A surface that mixes positive charges with exposed aromatic rings sets a binder two tasks: to pair with the charges, and to cover the rings without stranding polar groups away from water. The site on this DUF5655 domain-containing protein, from unclassified Chloroflexota, posed that problem with arginines, lysines, tyrosines and a tryptophan spread over strands and loops. The structures and binding effects described here were all computed, and none was measured.

Target sequence: MSVGLFNDKTNPPSEAQVLEAVGPKVHLWKQLLQVLRSQYRVIEDFKYLYGKRYGWALRFRVKSQLLVSLFPTQGGFVAQVNLGPEDIEQALALNPSDNIQKAIERANPYPEGRWLFISIETEEDLRDVQRLVEMRARSKRLV

Starting design, a helical minibinder of 81 residues: SEEEEEEEEEKLDDAILLLNAFRNAIVFYQKTGDKEYVELAKEVYKEITKESKALLKKVPKLKRLLKKAEKEFFEIVKAVQ

In silico complex, binder last:
């Protein structure tokens, strides 16, 4: 199983196909895009990431560094947020939702941090991901 | 130019992401025994070799991480054949 629905490097989806795939979660998708575009000086691209297990993702970059990647799925989307070890500790100390805690637990613990993959299913998930994105932005001095 | 410098920084950032995807695939295989992670590692390594290896070798820490991951990867590939 791949993270994103669109896992063919040679066949990028159209914007219409992305929105159709996100489907019932499109309002959360649009809300997150609005927040990212309004709060950060983002450059966006849509790129096939890493291999067939990941797929096409909408990426948000600030000052040449990746801030967050969004993978459309079948009926939703997954946010990838990469956090350093101090930010992981801070996230846990904030008593995060079960969804966030499970994402941290699933991730490989490296000295440089973890890659968090979070399925955004609810408004609470959206707020949690926004919080994690802000942690990364501050730690990387992107704001 | 400033545009060229930003593109080079983006390429290095992406190269680091590919390296980490490679390292992740190796660790996930080691944890689960799932051979699909070996196939993922192969796919990511092709991209590293094609686009990123020269950039990663310019930074001593990244060069060491790549070399360690390559050693583990080739040992895994040999063992599962």

The binder met the site with its first two helices. Each candidate was made from the best design so far and compared with it.

The first candidate was R23->M/L40->V. Binder R23, in helix 1, had hydrogen-bonded to target Y110 through backbone and formed a salt bridge with target E112, while L40, in helix 2, lay against target G51, R53 and Y54. There was reason to expect weaker binding from the pair. M23 only grazed Y110, and V40 reached just R53. Either the missing charge or the shorter side chain could have been responsible.

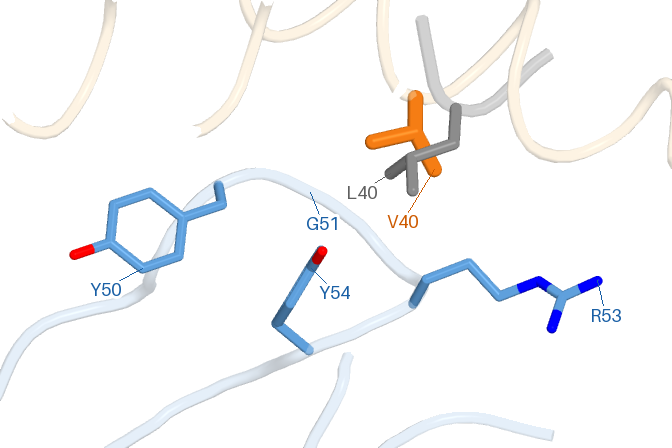
L40->V beside target Y50, G51, R53 and Y54, with the old side chain gray, the new one orange and target residues blue. Throughout, dashed lines are the polar contacts of just the one model drawn; only those that persist from model to model count as bonds in the text.

A21->K/E36->I changed a helix 1 alanine nestled against target Y50 and W115, and a helix 2 glutamate paired with target R53. Introduced into the starting design, it produced a large predicted loss in binding. No reliable pose emerged, so the new contacts were unknown. A long, charged lysine may have been hard to accommodate beside the rings, though the acid facing R53 had also gone.

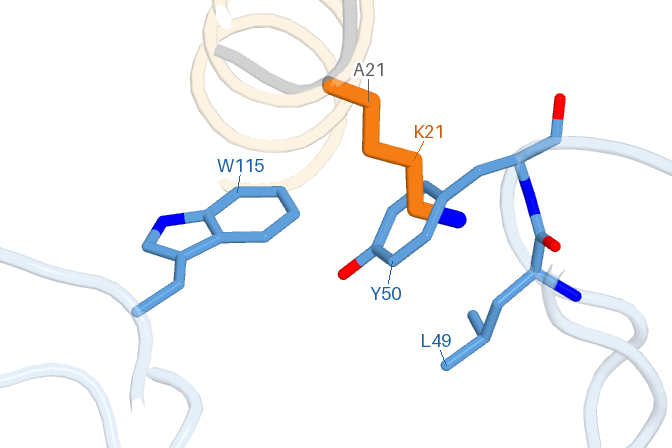
A21->K, laid onto the earlier design's pose, with target L49, Y50 and W115.

In L18->M/A21->Q/L40->F, the binder's A21 and L40 were enlarged, and L18, which had only brushed target Y50, was replaced. These substitutions severely compromised computed affinity. The model again could not place the binder with confidence. Crowding at position 21 or 40 was a plausible cause.

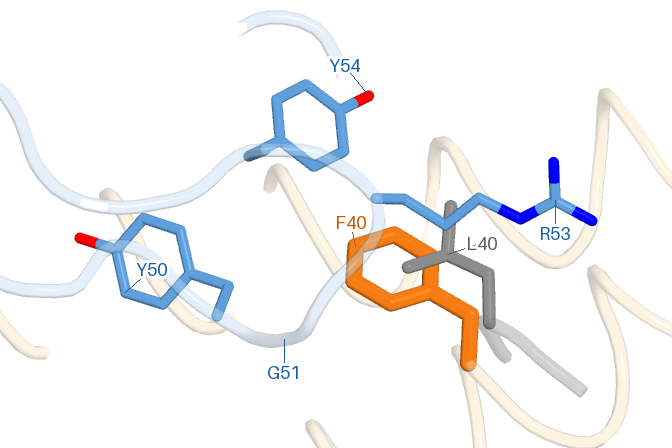
L40->F with target Y50, G51, R53 and Y54.

E10->Y/D14->N removed two acids from helix 1. E10 had rested against target R61 and S64, and D14 had formed salt bridges with target R59 and R61. Binding was expected to be much weaker. Both new residues hydrogen-bonded to R59, and Y10 touched R61, but neutral groups were probably poor replacements for a carboxylate between arginines.

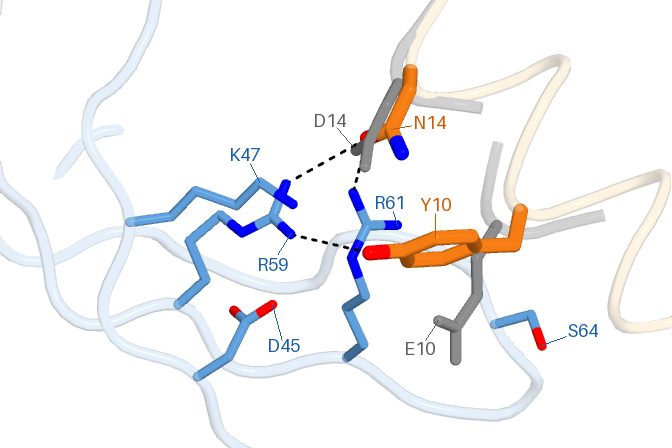
E10->Y/D14->N with target K47, R59, R61 and S64.

L40->V/E43->V altered the stretch of helix 2 that lay along the target loop around G51. Binder E43 had touched that glycine and hydrogen-bonded to target Y48 and the backbone of K52. The pair brought a steep loss in modelled binding, with no dependable pose. Valine cannot make those side-chain hydrogen bonds and is less suited to helices than either residue it replaced; both drawbacks may have mattered.

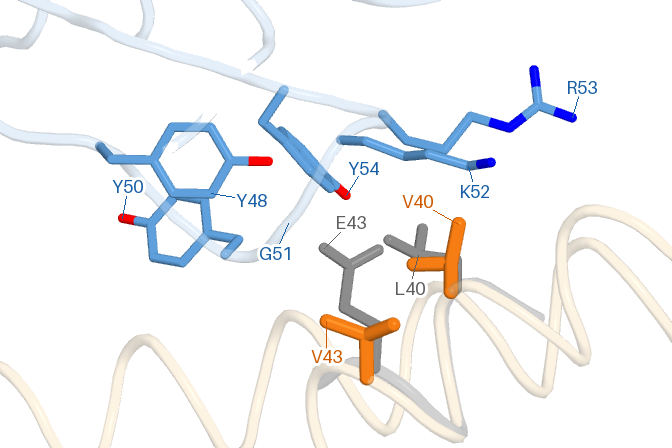
L40->V/E43->V with target Y48, G51, K52, R53 and Y54.

L18->V/N20->I/R23->I placed branched hydrocarbons at the binder's marginal contact with target Y50, its contact with W115, and its link to Y110 and E112. The combination spared predicted affinity, without earning adoption. V18 met Y50 and I20 touched Y110 and W115, whereas I23 made no lasting contact and binder N24 and V27 lost Y110. Added nonpolar contact may have offset those losses, and the R23 salt bridge appeared dispensable in this setting.

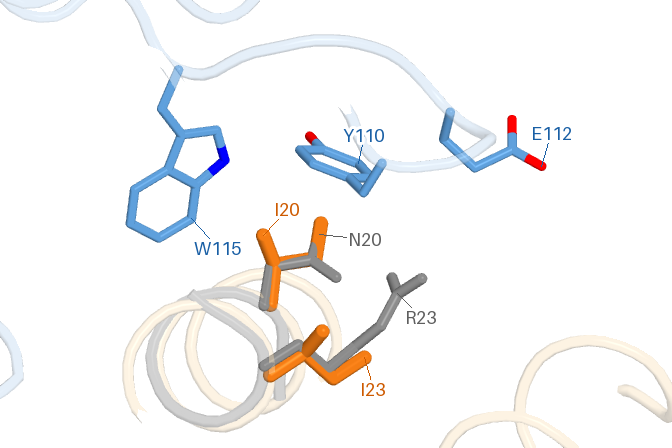
N20->I/R23->I with target Y110, E112 and W115.

L17->F/E43->R replaced the helix 1 leucine seated among target Y50, L66 and W115, and reversed the charge at binder position 43. There was reason to expect far weaker binding. With the pose uncertain, the cause could only be guessed: a rigid ring might not have fitted the leucine's space, and arginine might have been repelled by the basic loop.

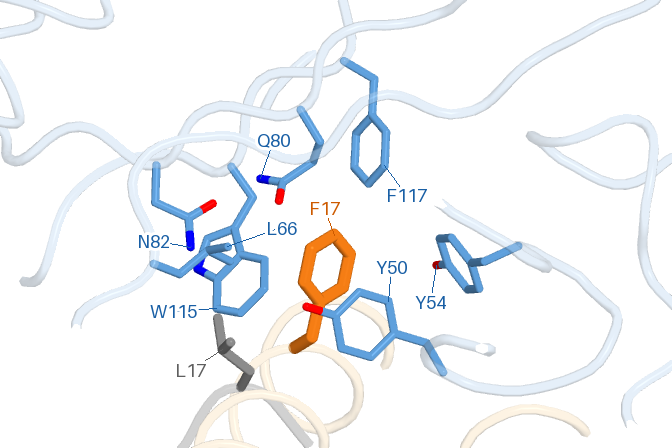
L17->F with target Y50, L66, N82 and W115.

Next came D13->E/E47->Q. Binder D13, in helix 1, had engaged target R61 and the backbone of L66, and E47, in helix 2, had paired with target K9. Together the substitutions produced a loss in computed binding. E13 turned to target R136, Q47 merely skimmed Y50, and binder E43 lost its hydrogen bonds. Lengthening one acid and neutralizing the other had apparently disturbed the polar pairings of both helices.

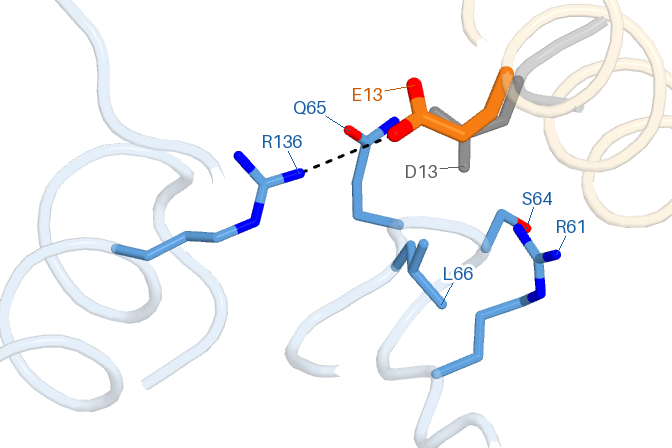
D13->E with target R61, S64, L66 and R136.

F28->D exchanged a ring late in helix 1, which had leaned on target N108, for a small acid. The substitution boosted predicted affinity, and this candidate became the best design so far. D28 hydrogen-bonded to N108, although binder R23, N24 and V27 gave up some contact with target Y110. An asparagine in a loop probably made a better partner for a hydrogen-bond acceptor than for a phenyl ring.

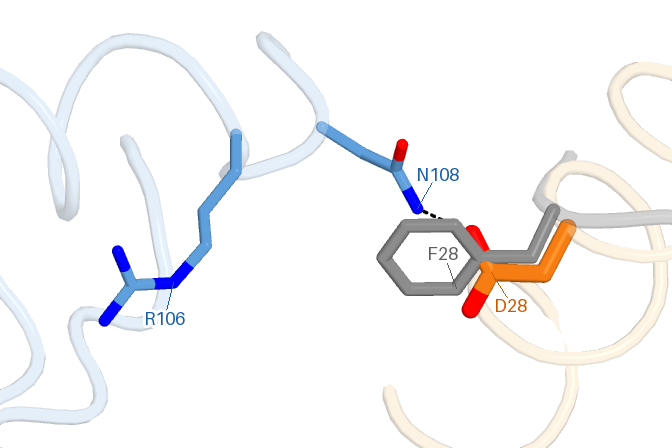
F28->D with target R106 and N108.

L17->E/E47->L put an acid in the binder's seat among target Y50, L66 and W115, and removed the acid paired with target K9. Weaker binding was the expectation from the model. E17 lost Y50 but hydrogen-bonded to target N82, L47 lay against Y50, and binder E43 released the K52 backbone. The cost could have come from partly burying a charge or from losing the K9 pairing.

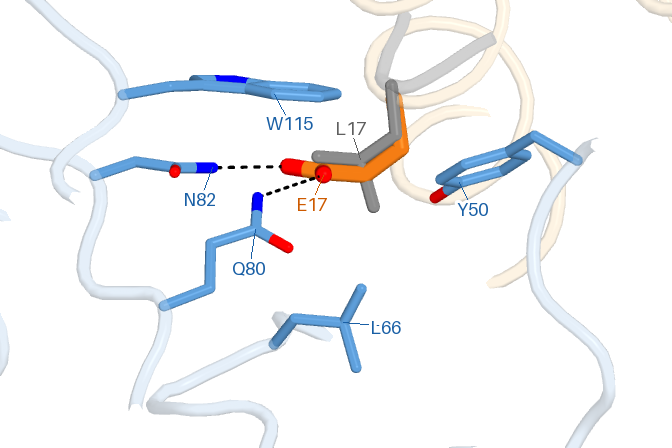
L17->E with target Y50, L66, N82 and W115.

V80->N changed a helix 3 residue that had no persistent contact with the target. It produced no net change in predicted binding, as suited so remote a position, and was not kept. N80 was equally uninvolved. Binder D14 gained a salt bridge to target K47 while E10 lost one to R61, shifts with no evident link to the substitution.

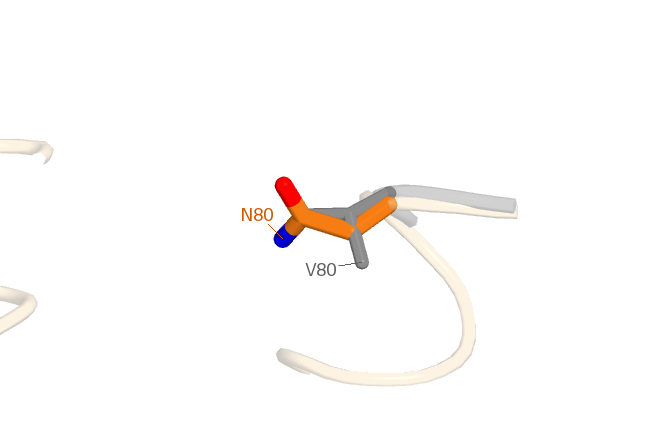
V80->N, with no target residue close enough to be drawn.

E10->I/L17->E removed the binder acid then paired with target R61 and again replaced the leucine among Y50, L66 and W115. Computed affinity was essentially spared, and the best design so far stood. I10 lay against target R61 and S64, while E17 kept the leucine's neighbors and hydrogen-bonded to Y50 and N82. Those bonds may have repaid the cost of burying the acid, which cast suspicion on E47->L in the earlier pairing.

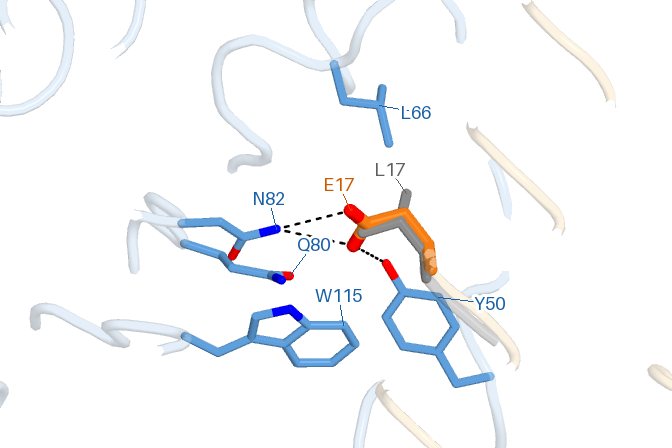
L17->E, made alongside E10->I, with target Y50, L66, N82 and W115.

E10->I/N20->H/E36->D changed the binder's partners for target R61 and W115, along with a glutamate that no longer held any target residue steadily. There was reason to expect stronger binding, and all three substitutions were carried forward. I10 touched R61 and S64, H20 spanned Y110 and W115, and D36 formed a salt bridge with R53. Wider coverage of the rings and the restored ion pair were both plausible contributors, but their shares could not be separated.

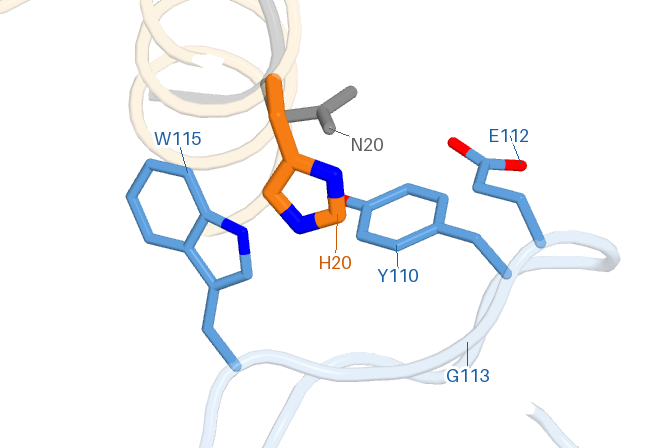
N20->H with target Y110, E112 and W115.

L17->E was then made alone, at the binder leucine still touching target Y50, L66 and W115. Introduced into the best design so far, it left modelled binding about level, and leucine stayed. E17 hydrogen-bonded to Y50 and N82 and kept L66 but lost W115. Polar bonds and nonpolar contact seemed to trade roughly evenly here.

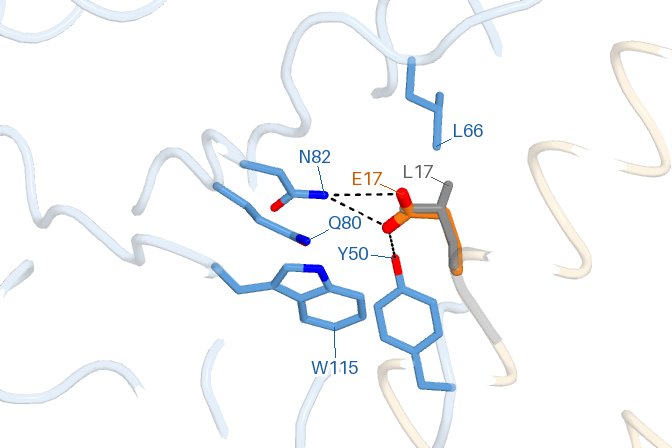
L17->E as a single substitution, with target Y50, L66, N82 and W115.

I10->L/D14->E made conservative changes to the binder residues facing target R61 and S64, and R59 and R61, respectively. The pair spared predicted affinity and was set aside. L10 kept only R61, while E14 preserved the salt bridges, suggesting that charge mattered more than length at position 14. Binder E47 lost target K9, so that pairing was apparently not essential.

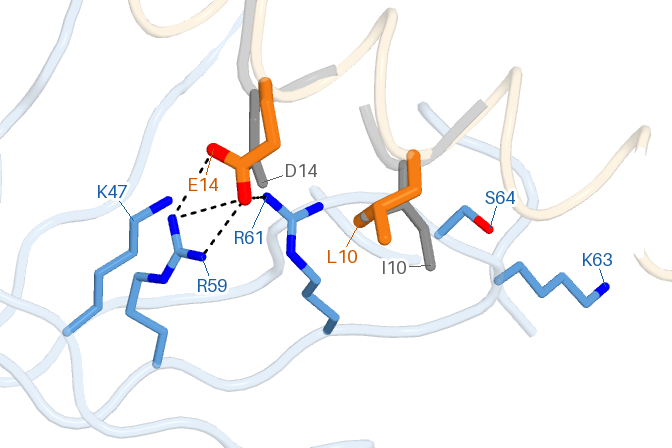
I10->L/D14->E with target K47, R59, R61 and S64.

I10->Y/L17->Y/E43->M replaced the binder's isoleucine beside target R61 and S64, its leucine among Y50, L66 and W115, and its glutamate bonded to the K52 backbone. Binding was expected to be far weaker. Yet Y10 kept the old contacts, and Y17 added hydrogen bonds to target N82 and R136. M43 lost the backbone bond, and binder L40 left G51. A loosened helix 2 or strain from the bulky rings may have been responsible, but the contacts did not fully explain so large a drop.

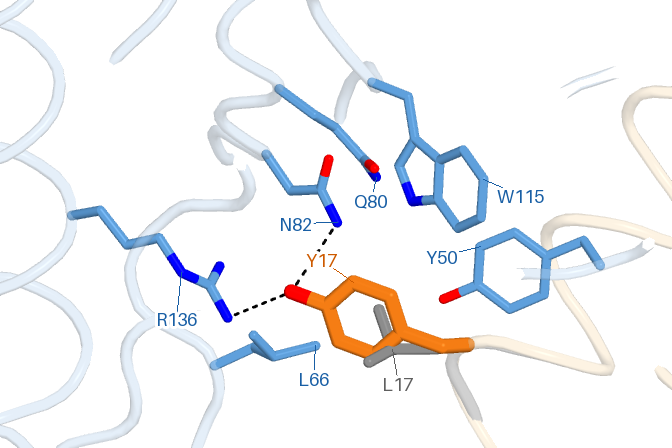
L17->Y with target Y50, L66, N82, W115 and R136.

E9->Y/A21->H/R23->K involved three helix 1 residues: E9, hydrogen-bonded to target S64; A21, against Y50 and W115; and R23, beside Y110 and E112. It produced a large loss in computed binding. Y9 scarcely reached S64, whereas K23 preserved the arginine's contacts. H21 extended to target Y54 and hydrogen-bonded to the Y50 backbone, while binder L40 lost G51. The larger residue at 21 may have wedged helix 2 off the loop, consistent with the earlier enlargements there.

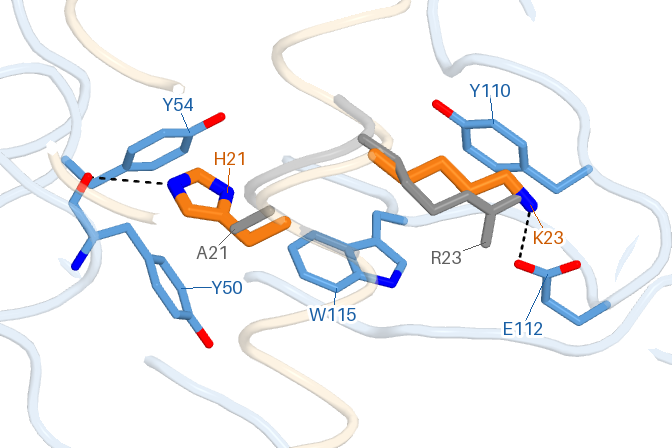
A21->H/R23->K with target Y50, Y54, Y110, E112 and W115.

E6->L/H20->L replaced a glutamate early in helix 1, which had only skirted target I43 and S64, and the histidine touching target Y110 and W115. The substitutions boosted predicted affinity and were kept. L6 settled against target K63 and S64, and L20 against E112 and W115, although binder L17 lost W115 and N24 lost its bond to N108. Leucine favors helices and can cover both rings and the hydrocarbon stems of charged residues, which may explain the gain; neither substitution was tested alone.

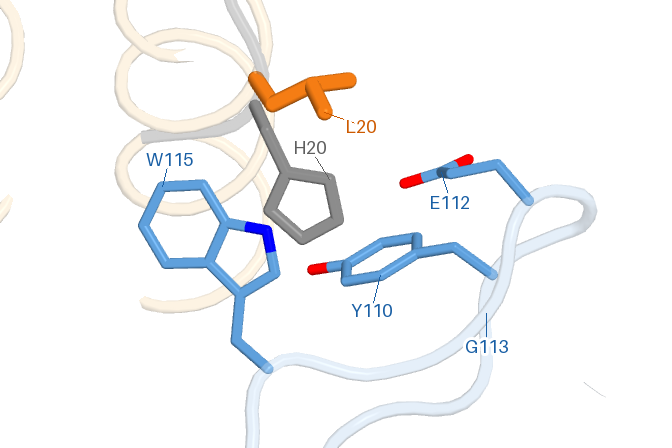
H20->L with target Y110, E112 and W115.

That candidate was the best overall, carrying E6->L/E10->I/N20->L/F28->D/E36->D relative to the start. It was predicted to bind far better than the starting design, with a confidently modelled interface.

Final design: SEEEELEEEIKLDDAILLLLAFRNAIVDYQKTGDKDYVELAKEVYKEITKESKALLKKVPKLKRLLKKAEKEFFEIVKAVQ

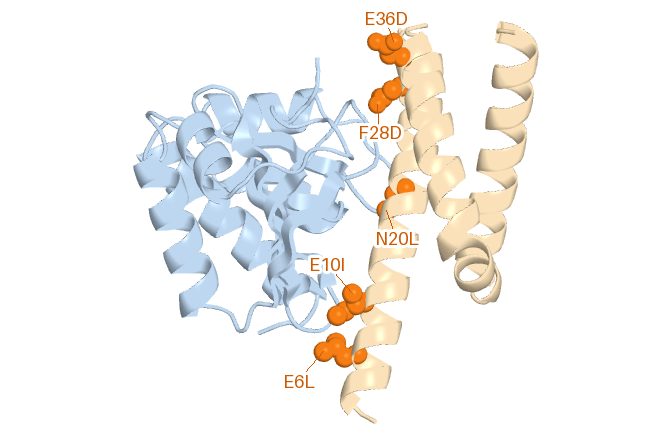
The whole final complex, with the target pale blue, the binder pale orange and side chains that differ from the start as orange spheres.

The predictions favored a binder whose first helix brought nonpolar side chains at 6 and 10 to the target's R61, K63 and S64, with aspartate at 13 and an acid at 14 facing R61 and R59. Near target Y50, L66 and W115, they favored leucine or a hydrogen-bonding glutamate at 17, leucine at 20 and a small alanine at 21. Binder R23, N24 and V27 covered target Y110, though R23 seemed replaceable. Aspartate at 28, facing target N108, was the only gain traced to a single substitution. On helix 2, the favored arrangement set D36 and Y37 against target R53, L40 and E43 along the G51 loop, V44 against Y50, and E47 toward K9.

The predictions disfavored larger residues at binder position 21, aromatic rings at 10 and 17, neutralizing 14 or 47, lengthening D13, and replacing L40 or E43. Each of these was seen only in combination with other substitutions, so they stood as cautions rather than isolated effects.